# Swap by swap: a nanobody against a lactose transporter domain

The target is the EIIB type-3 domain of the lactose-specific PTS component EIICB from Staphylococcus epidermidis.

Target sequence: QTNVLVLCAGGGTSGLLANALNKAAEEYEVPVKAAAGGYGAHMDIMKDYQLIILAPQVASNFEDIKQDTDRLGIKLAKTEGAQYIKLTRDGEAALEFVKQQFNN

Starting nanobody, 119 residues: EVQLVESGGGLVQPGGSLRLSCAASGFNLSLSAMSWVRQAPGKGLEWVATIGFLDSDKDYVDSVKGRFTISRDNAKKSLYLQMNSLRAEDTAVYYCAKTHYSTGEIESRGQGTLVTVSS

Here is the predicted structure of the unmutated complex.
């Protein structure tokens, strides 16, 4: 199972992508499970995930968190505003985005 | 209308190599669990290999580990089986299959391609 953590600034926008991923994962019967969380609170739970996706509001923290994700072997991705909106509305695209983070 | 079409089978000598291809349409190959299964003359189906959601998530029956490699090219909508160091016991009709992630059961399969390994 591929566990994905979506991080936002705390306003709940990470739930939009997490929900889109979970709904698509159920539809395609793929072993992906997404959770939503706020940046900062992730430090205690991030080891339970294979991929962390930064919502646009916290994308500037990419380099800070990358040190920890590289050390733990966790994939890290950031998103732009327009990209994020597309992913929250197109679950197939969201699953493809998740998969792409594990290529190469 | 899921369609799977295997190709690349043929006659090969022991120790030789062969690459099987499977053209997939009617579903999203990238997001699917895909398998190769084979049927030797007079025998039942044997599972050979599976590729999961992540392309690195591959599994093989013990008898082919180290000799066979499953892969896919999502842009070409194709699944592959690279078969090296072939043996007489690898002789079979090989089928490409779309399989369930949870059970491994076949949802759809193609018509197969014959591989004969003989001197």
């Amino acid at each position: 199972q591929t566990n994905v953590l979506v991080l936002c600034a705390g306003g709940g926008t990470s739930g939009l992508l997490a929900n889109a991923l979970n709904k698509a994962a159920e539809e395609y019967e793929v072993p992906v499970k997404a959770a939503a969380g706020g940046y900062g609170a992730h430090m205690d739970i991030m080891k339970d995930y294979q991929l962390i996706i930064l919502a646009p509001q916290v994308a500037s923290n990419f380099e800070d968190i990358k040190q920890d994700t590289d050390r733990l072997g966790i994939k890290l991705a950031k998103t732009e505003g327009a990209q994020y909106i597309k992913l929250t509305r197109d679950g197939e695209a969201a699953l493809e985005f998740v998969k792409q983070q594990f290529n190469n | 209308e899921v369609q799977l079409v295997e190709s690349g089978g043929g006659l090969v000598q022991p120790g030789g190599s062969l690459r099987l291809s499977c053209a997939a349409s009617g579903f999203n190959l990238s997001l699917s669990a895909m398998s190769w299964v084979r049927q030797a003359p007079g025998k039942g189906l044997e599972w050979v290999a599976t590729i999961g959601f992540l392309d690195s998530d591959k599994d093989y029956v013990d008898s082919v580990k180290g000799r066979f490699t499953i892969s896919r090219d999502n842009a070409k909508k194709s699944l592959y089986l690279q078969m090296n160091s072939l043996r007489a016991e690898d002789t079979a009709v090989y089928y490409c299959a779309k399989t369930h992630y949870s059970t491994g059961e076949i949802e759809s399969r193609g018509q197969g391609t014959l591989v004969t390994v003989s001197s």

The site combines the target's E29–V32 stretch, where a loop enters a strand, with a helical face running from E92 to F102. Target T2 and N103 lie alongside. The binder meets this surface with its three binding loops, CDR1, CDR2 and CDR3. Numbering is sequential along each chain and follows no antibody scheme.

All structures and binding effects here are computed, not measured. Each mutant adds one swap to the running best and is compared with it.

## T99L

How does T99L, in the binder's CDR3, look for binding?

Prediction: Poor; binding deteriorates.

Neither threonine nor leucine makes a steady target contact, so contacts don't explain the loss. The larger, greasier side chain may disturb the base of the loop. T99 stays.

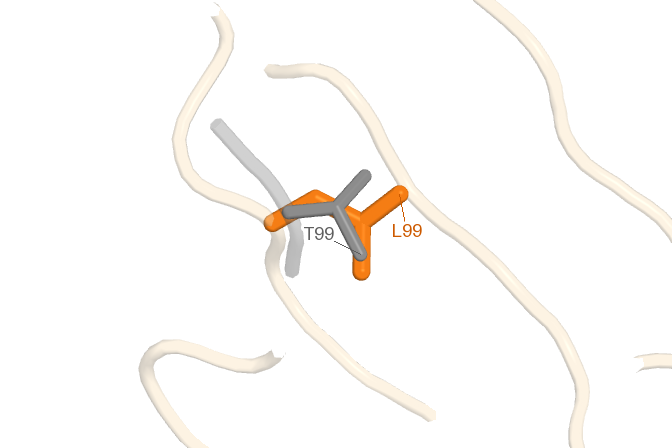
T99L, with the old side chain gray and the new one orange; target residues, blue in close-ups, are too distant to appear. Dashes in these pictures mark polar contacts in a single prediction; some don't hold up in repeat predictions, and the text doesn't count them.

## L54I

Does L54I, in CDR2, bind more tightly or more loosely than the running best?

Prediction: Neither; it binds about as well.

Both isomers rest against target F102, suggesting that this hydrophobic contact tolerates a change in branching. L54 stays.

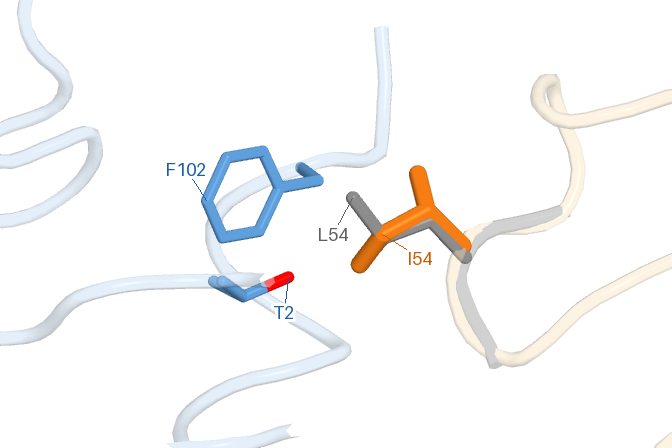
L54I with target T2 and F102.

## H100R

Quick check on H100R in CDR3: gain, loss, or wash?

Prediction: Wash.

Histidine's hydrogen bond to target E29 becomes an arginine salt bridge. The attraction may be offset by the cost of pinning down a long side chain and stripping away its water. The binder keeps H100.

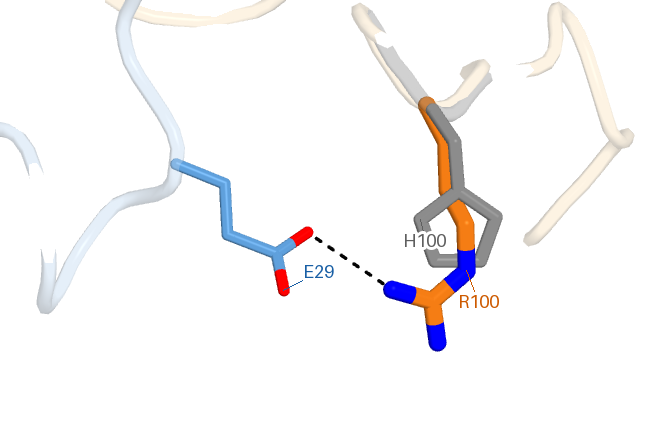
H100R with target E29.

## A33T

With A33T in CDR1, is binding increased, decreased, or unchanged?

Prediction: Increased.

Position 33 has no lasting contact with the target before or after, but binder K98 gains a salt bridge to target E29. Threonine may act indirectly, by adjusting how the loops sit. A33T joins the running best.

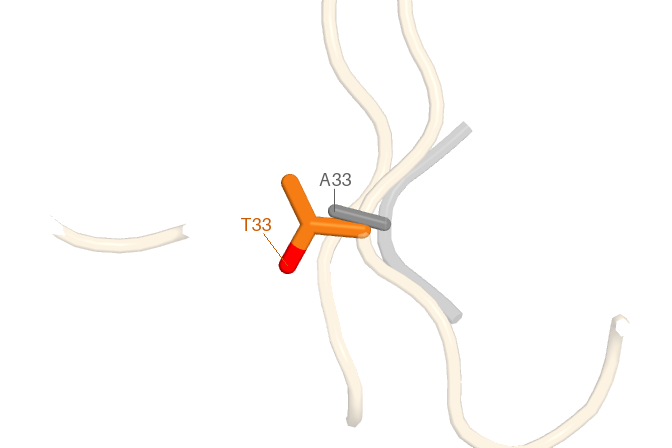
A33T, with no target residue near enough to draw.

## S102T

After S102T in CDR3, does the binder hold the target more or less tightly?

Prediction: Less tightly, it seems.

Serine makes no steady contact, and threonine only grazes target E29. That glutamate gains a hydrogen bond from binder H100 but loses its salt bridge to binder K98, possibly a poor trade. S102 stays.

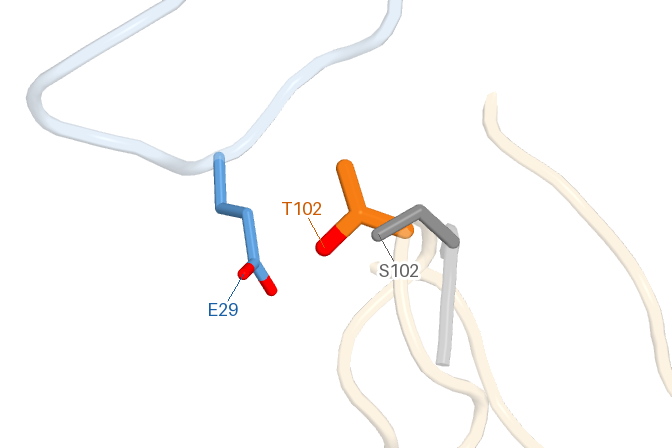
S102T with target E29.

## E107Y

How does E107Y, in CDR3, look for binding?

Prediction: Unremarkable, with binding about unchanged.

Binder E107 puts a negative charge near the equally negative target E29. Tyrosine instead lies against E29 and hydrogen-bonds to it, but binder K98 loses its salt bridge there. These effects may cancel, and the swap is dropped.

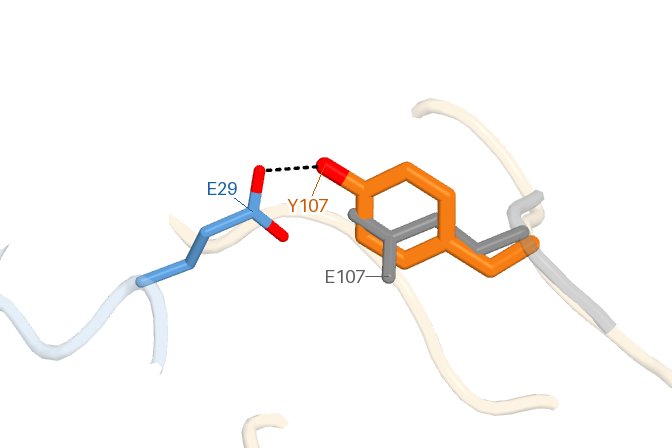
E107Y with target E29.

## E107R

Does the E107R mutant bind more tightly or more loosely than the running best?

Prediction: More tightly.

Reversing the charge turns a likely repulsion from target E29 into a salt bridge. Removing a penalty while adding an attraction plausibly explains the gain. The running best now carries A33T+E107R.

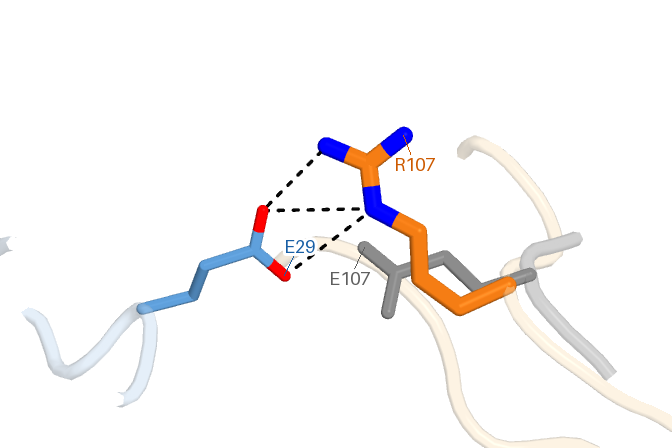
E107R with target E29.

## N28L

Is N28L, in CDR1, a gain, a loss, or a wash?

Prediction: Loss.

Binder N28 hydrogen-bonds to E92 and E96 on the target helix. Leucine gives up both bonds to lean on target Y28 and E92, and binder S30 loses a hydrogen bond to target K99. A greasy side chain seems ill suited to this acidic patch. N28 stays.

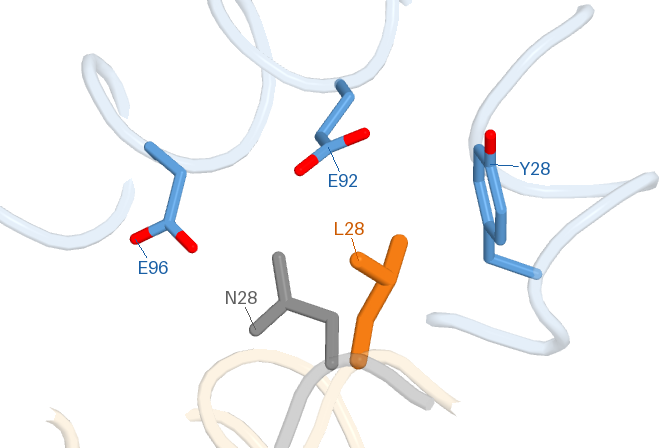
N28L with target Y28, E92 and E96.

## N28S

Does N28S leave binding increased, decreased, or unchanged?

Prediction: Essentially unchanged.

The shorter serine only brushes target E92 and E96, so asparagine's hydrogen bonds to them appear dispensable. Leucine's penalty may therefore owe more to its nonpolar bulk, or its effect on binder S30. N28 is retained.

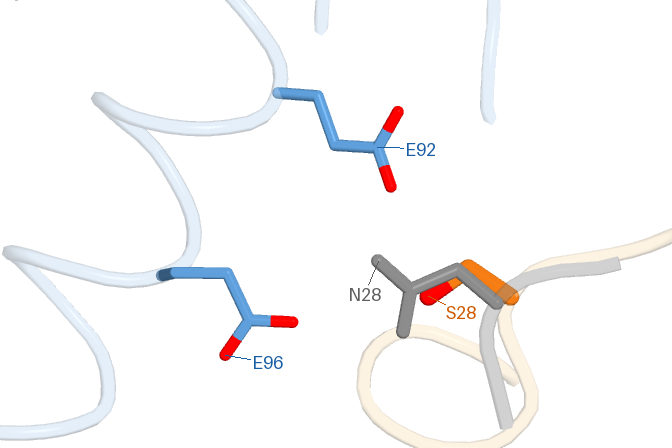
N28S with target E92 and E96.

## Y101R

After Y101R in CDR3, is binding stronger or weaker?

Prediction: Far weaker, it seems.

Tyrosine lies across target E29, V30 and P31. Arginine keeps the P31 contact and hydrogen-bonds to the E29 backbone, but loses the rest of that packing. New contacts elsewhere, binder L31 against target E92 and a hydrogen bond from binder H100 to target E29, don't compensate. The broad ring probably covers this loop better than a slender, charged chain can. Y101 stays.

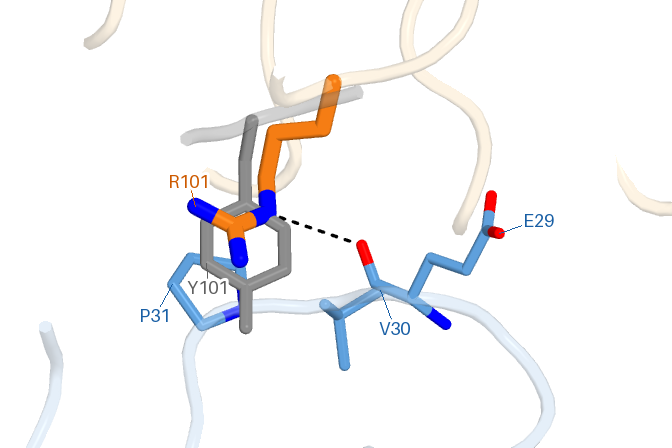
Y101R with target E29, V30 and P31.

## F53W

How does F53W, in CDR2, look for binding?

Prediction: Unremarkable; binding is much the same.

Both rings nestle against target V30, P31, V32, V98 and K99, and the backbone hydrogen bond to K99 persists. The bigger ring finds no new partners, which may be why it adds nothing. F53 stays.

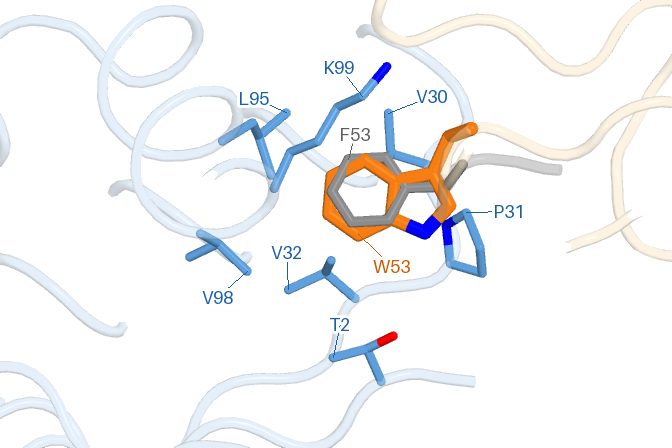
F53W with target residues including V30, P31, V32, V98 and K99.

## L54G

Does L54G, in CDR2, tighten or loosen binding?

Prediction: It loosens binding.

In the running best, leucine touches target K99 and F102. Glycine has no side chain and loses both contacts, and it may also make the loop floppier. L54 stays.

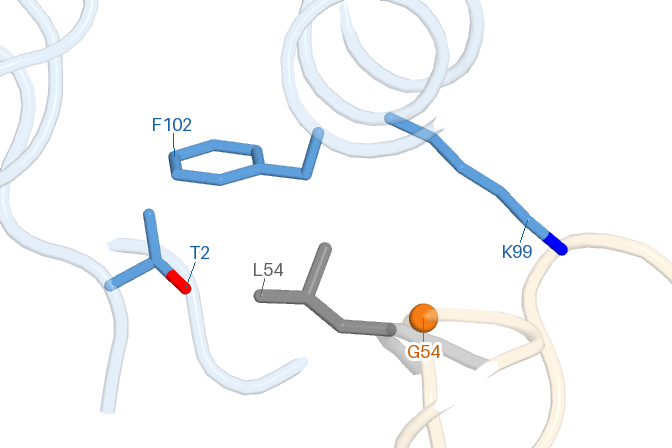
L54G with target T2, K99 and F102.

## S30Y

Quick check on S30Y in CDR1: gain, loss, or wash?

Prediction: Gain.

Serine's side chain hydrogen-bonds to target E96 and K99. Tyrosine packs against both instead, keeps the backbone hydrogen bond to K99 and reaches target N103 with a new hydrogen bond. Glutamate and lysine have hydrocarbon stems that a ring can cover, which likely helps. The running best becomes S30Y+A33T+E107R.

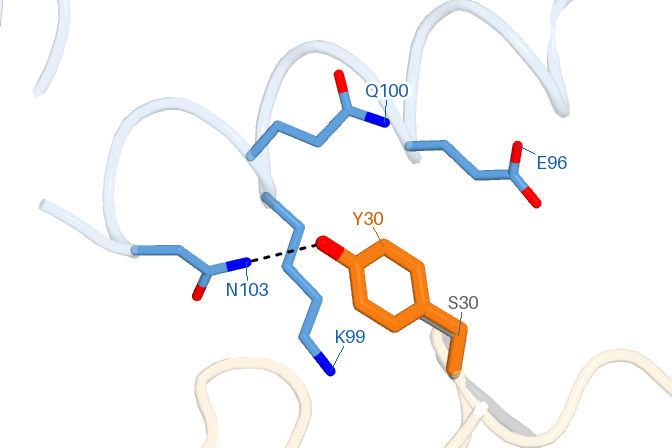
S30Y with target E96, K99, Q100 and N103.

## H100K

With H100K in CDR3, is binding increased, decreased, or unchanged?

Prediction: Decreased.

Histidine now rests against target E29, whereas lysine makes only glancing contact despite its opposite charge. Together with the neutral H100R result, this suggests that staying in touch with E29 matters more here than carrying a positive charge. H100 stays.

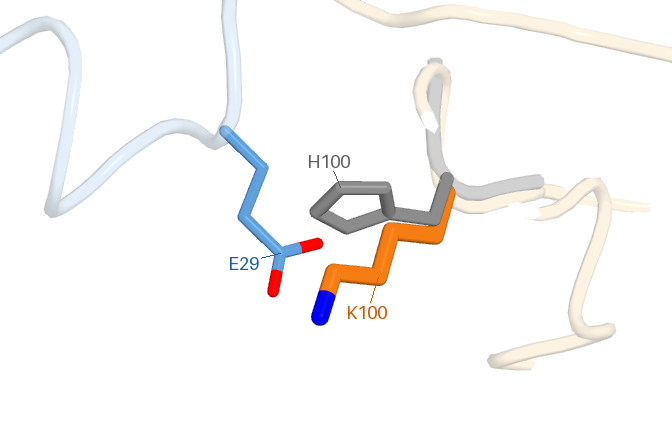
H100K with target E29.

## R107W

After R107W in CDR3, does the binder hold on more or less tightly?

Prediction: Less tightly, apparently.

Tryptophan sits against target E29 but cannot form arginine's salt bridge. Packing alone seems a poor substitute for the charge pair. R107 stays.

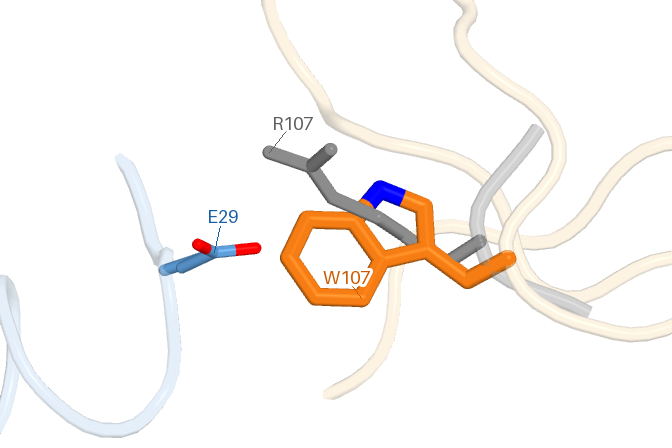
R107W with target E29.

## L54Y

How does L54Y, in CDR2, look for binding?

Prediction: Poor; binding weakens.

Tyrosine keeps leucine's contact with target F102, leans on target K99 and hydrogen-bonds to target T2. However, neighboring binder F53 loses touch with target V98. The larger ring may nudge F53 out of its best position. L54 stays.

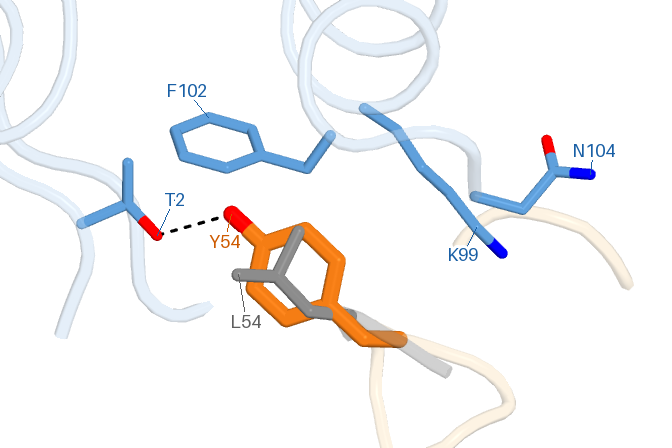
L54Y with target T2, K99, F102 and N104.

## R107D

Does R107D, in CDR3, bind more tightly or more loosely than the running best?

Prediction: More loosely.

The short, negative aspartate loses the salt bridge to target E29 and finds no steady partner on the target. Binder H100 gains a hydrogen bond to E29, apparently too little to make up for it. R107 stays.

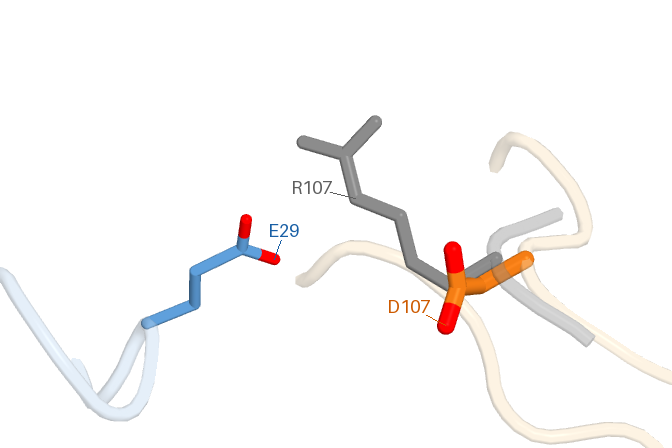
R107D with target E29.

## The resulting design: S30Y+A33T+E107R

The best design overall carries S30Y+A33T+E107R. It is predicted to bind far better than the starting nanobody, and its interface is modelled with confidence.

Final sequence: EVQLVESGGGLVQPGGSLRLSCAASGFNLYLSTMSWVRQAPGKGLEWVATIGFLDSDKDYVDSVKGRFTISRDNAKKSLYLQMNSLRAEDTAVYYCAKTHYSTGEIRSRGQGTLVTVSS

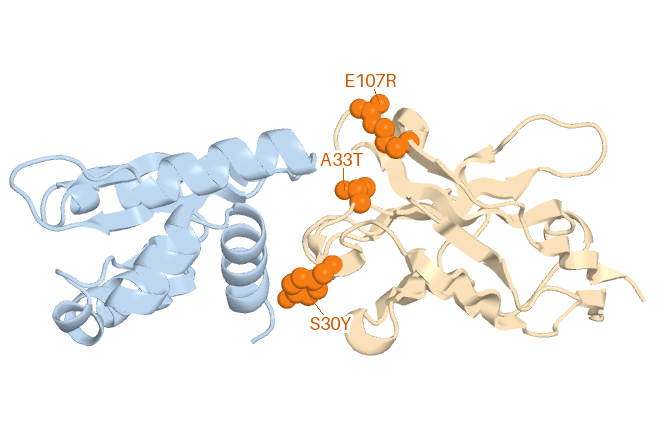
The final complex, with the target pale blue, the binder pale orange and the S30Y+A33T+E107R side chains as orange spheres.

## What this target wants

The predictions favor aromatic cover for the target's E29–V32 stretch. Binder Y101 lies across the loop, while position 53 spans from there to the helix and accepts phenylalanine or tryptophan. Next door, position 54 does best with a medium aliphatic side chain, leucine or isoleucine, against target F102.

Along the helix, they favor tyrosine at binder position 30, covering target E96 and K99 and reaching N103, and a small polar residue at 28. Binder L31 against target L95 and E96, and binder D55 paired with target K99, also belong to the modelled interface, though neither is varied here.

Opposite target E29, the favored residues are arginine at binder position 107 and histidine at 100, where arginine does about as well in the starting design. Away from direct contact, threonine is preferred at binder positions 33 and 99, for reasons that remain uncertain.

Above all, the predictions advise against trading the binder's Y101 ring for arginine. They also disfavor leucine at 28 or 99, glycine or tyrosine at 54, lysine at 100, threonine at 102, and an acidic or aromatic residue in place of R107.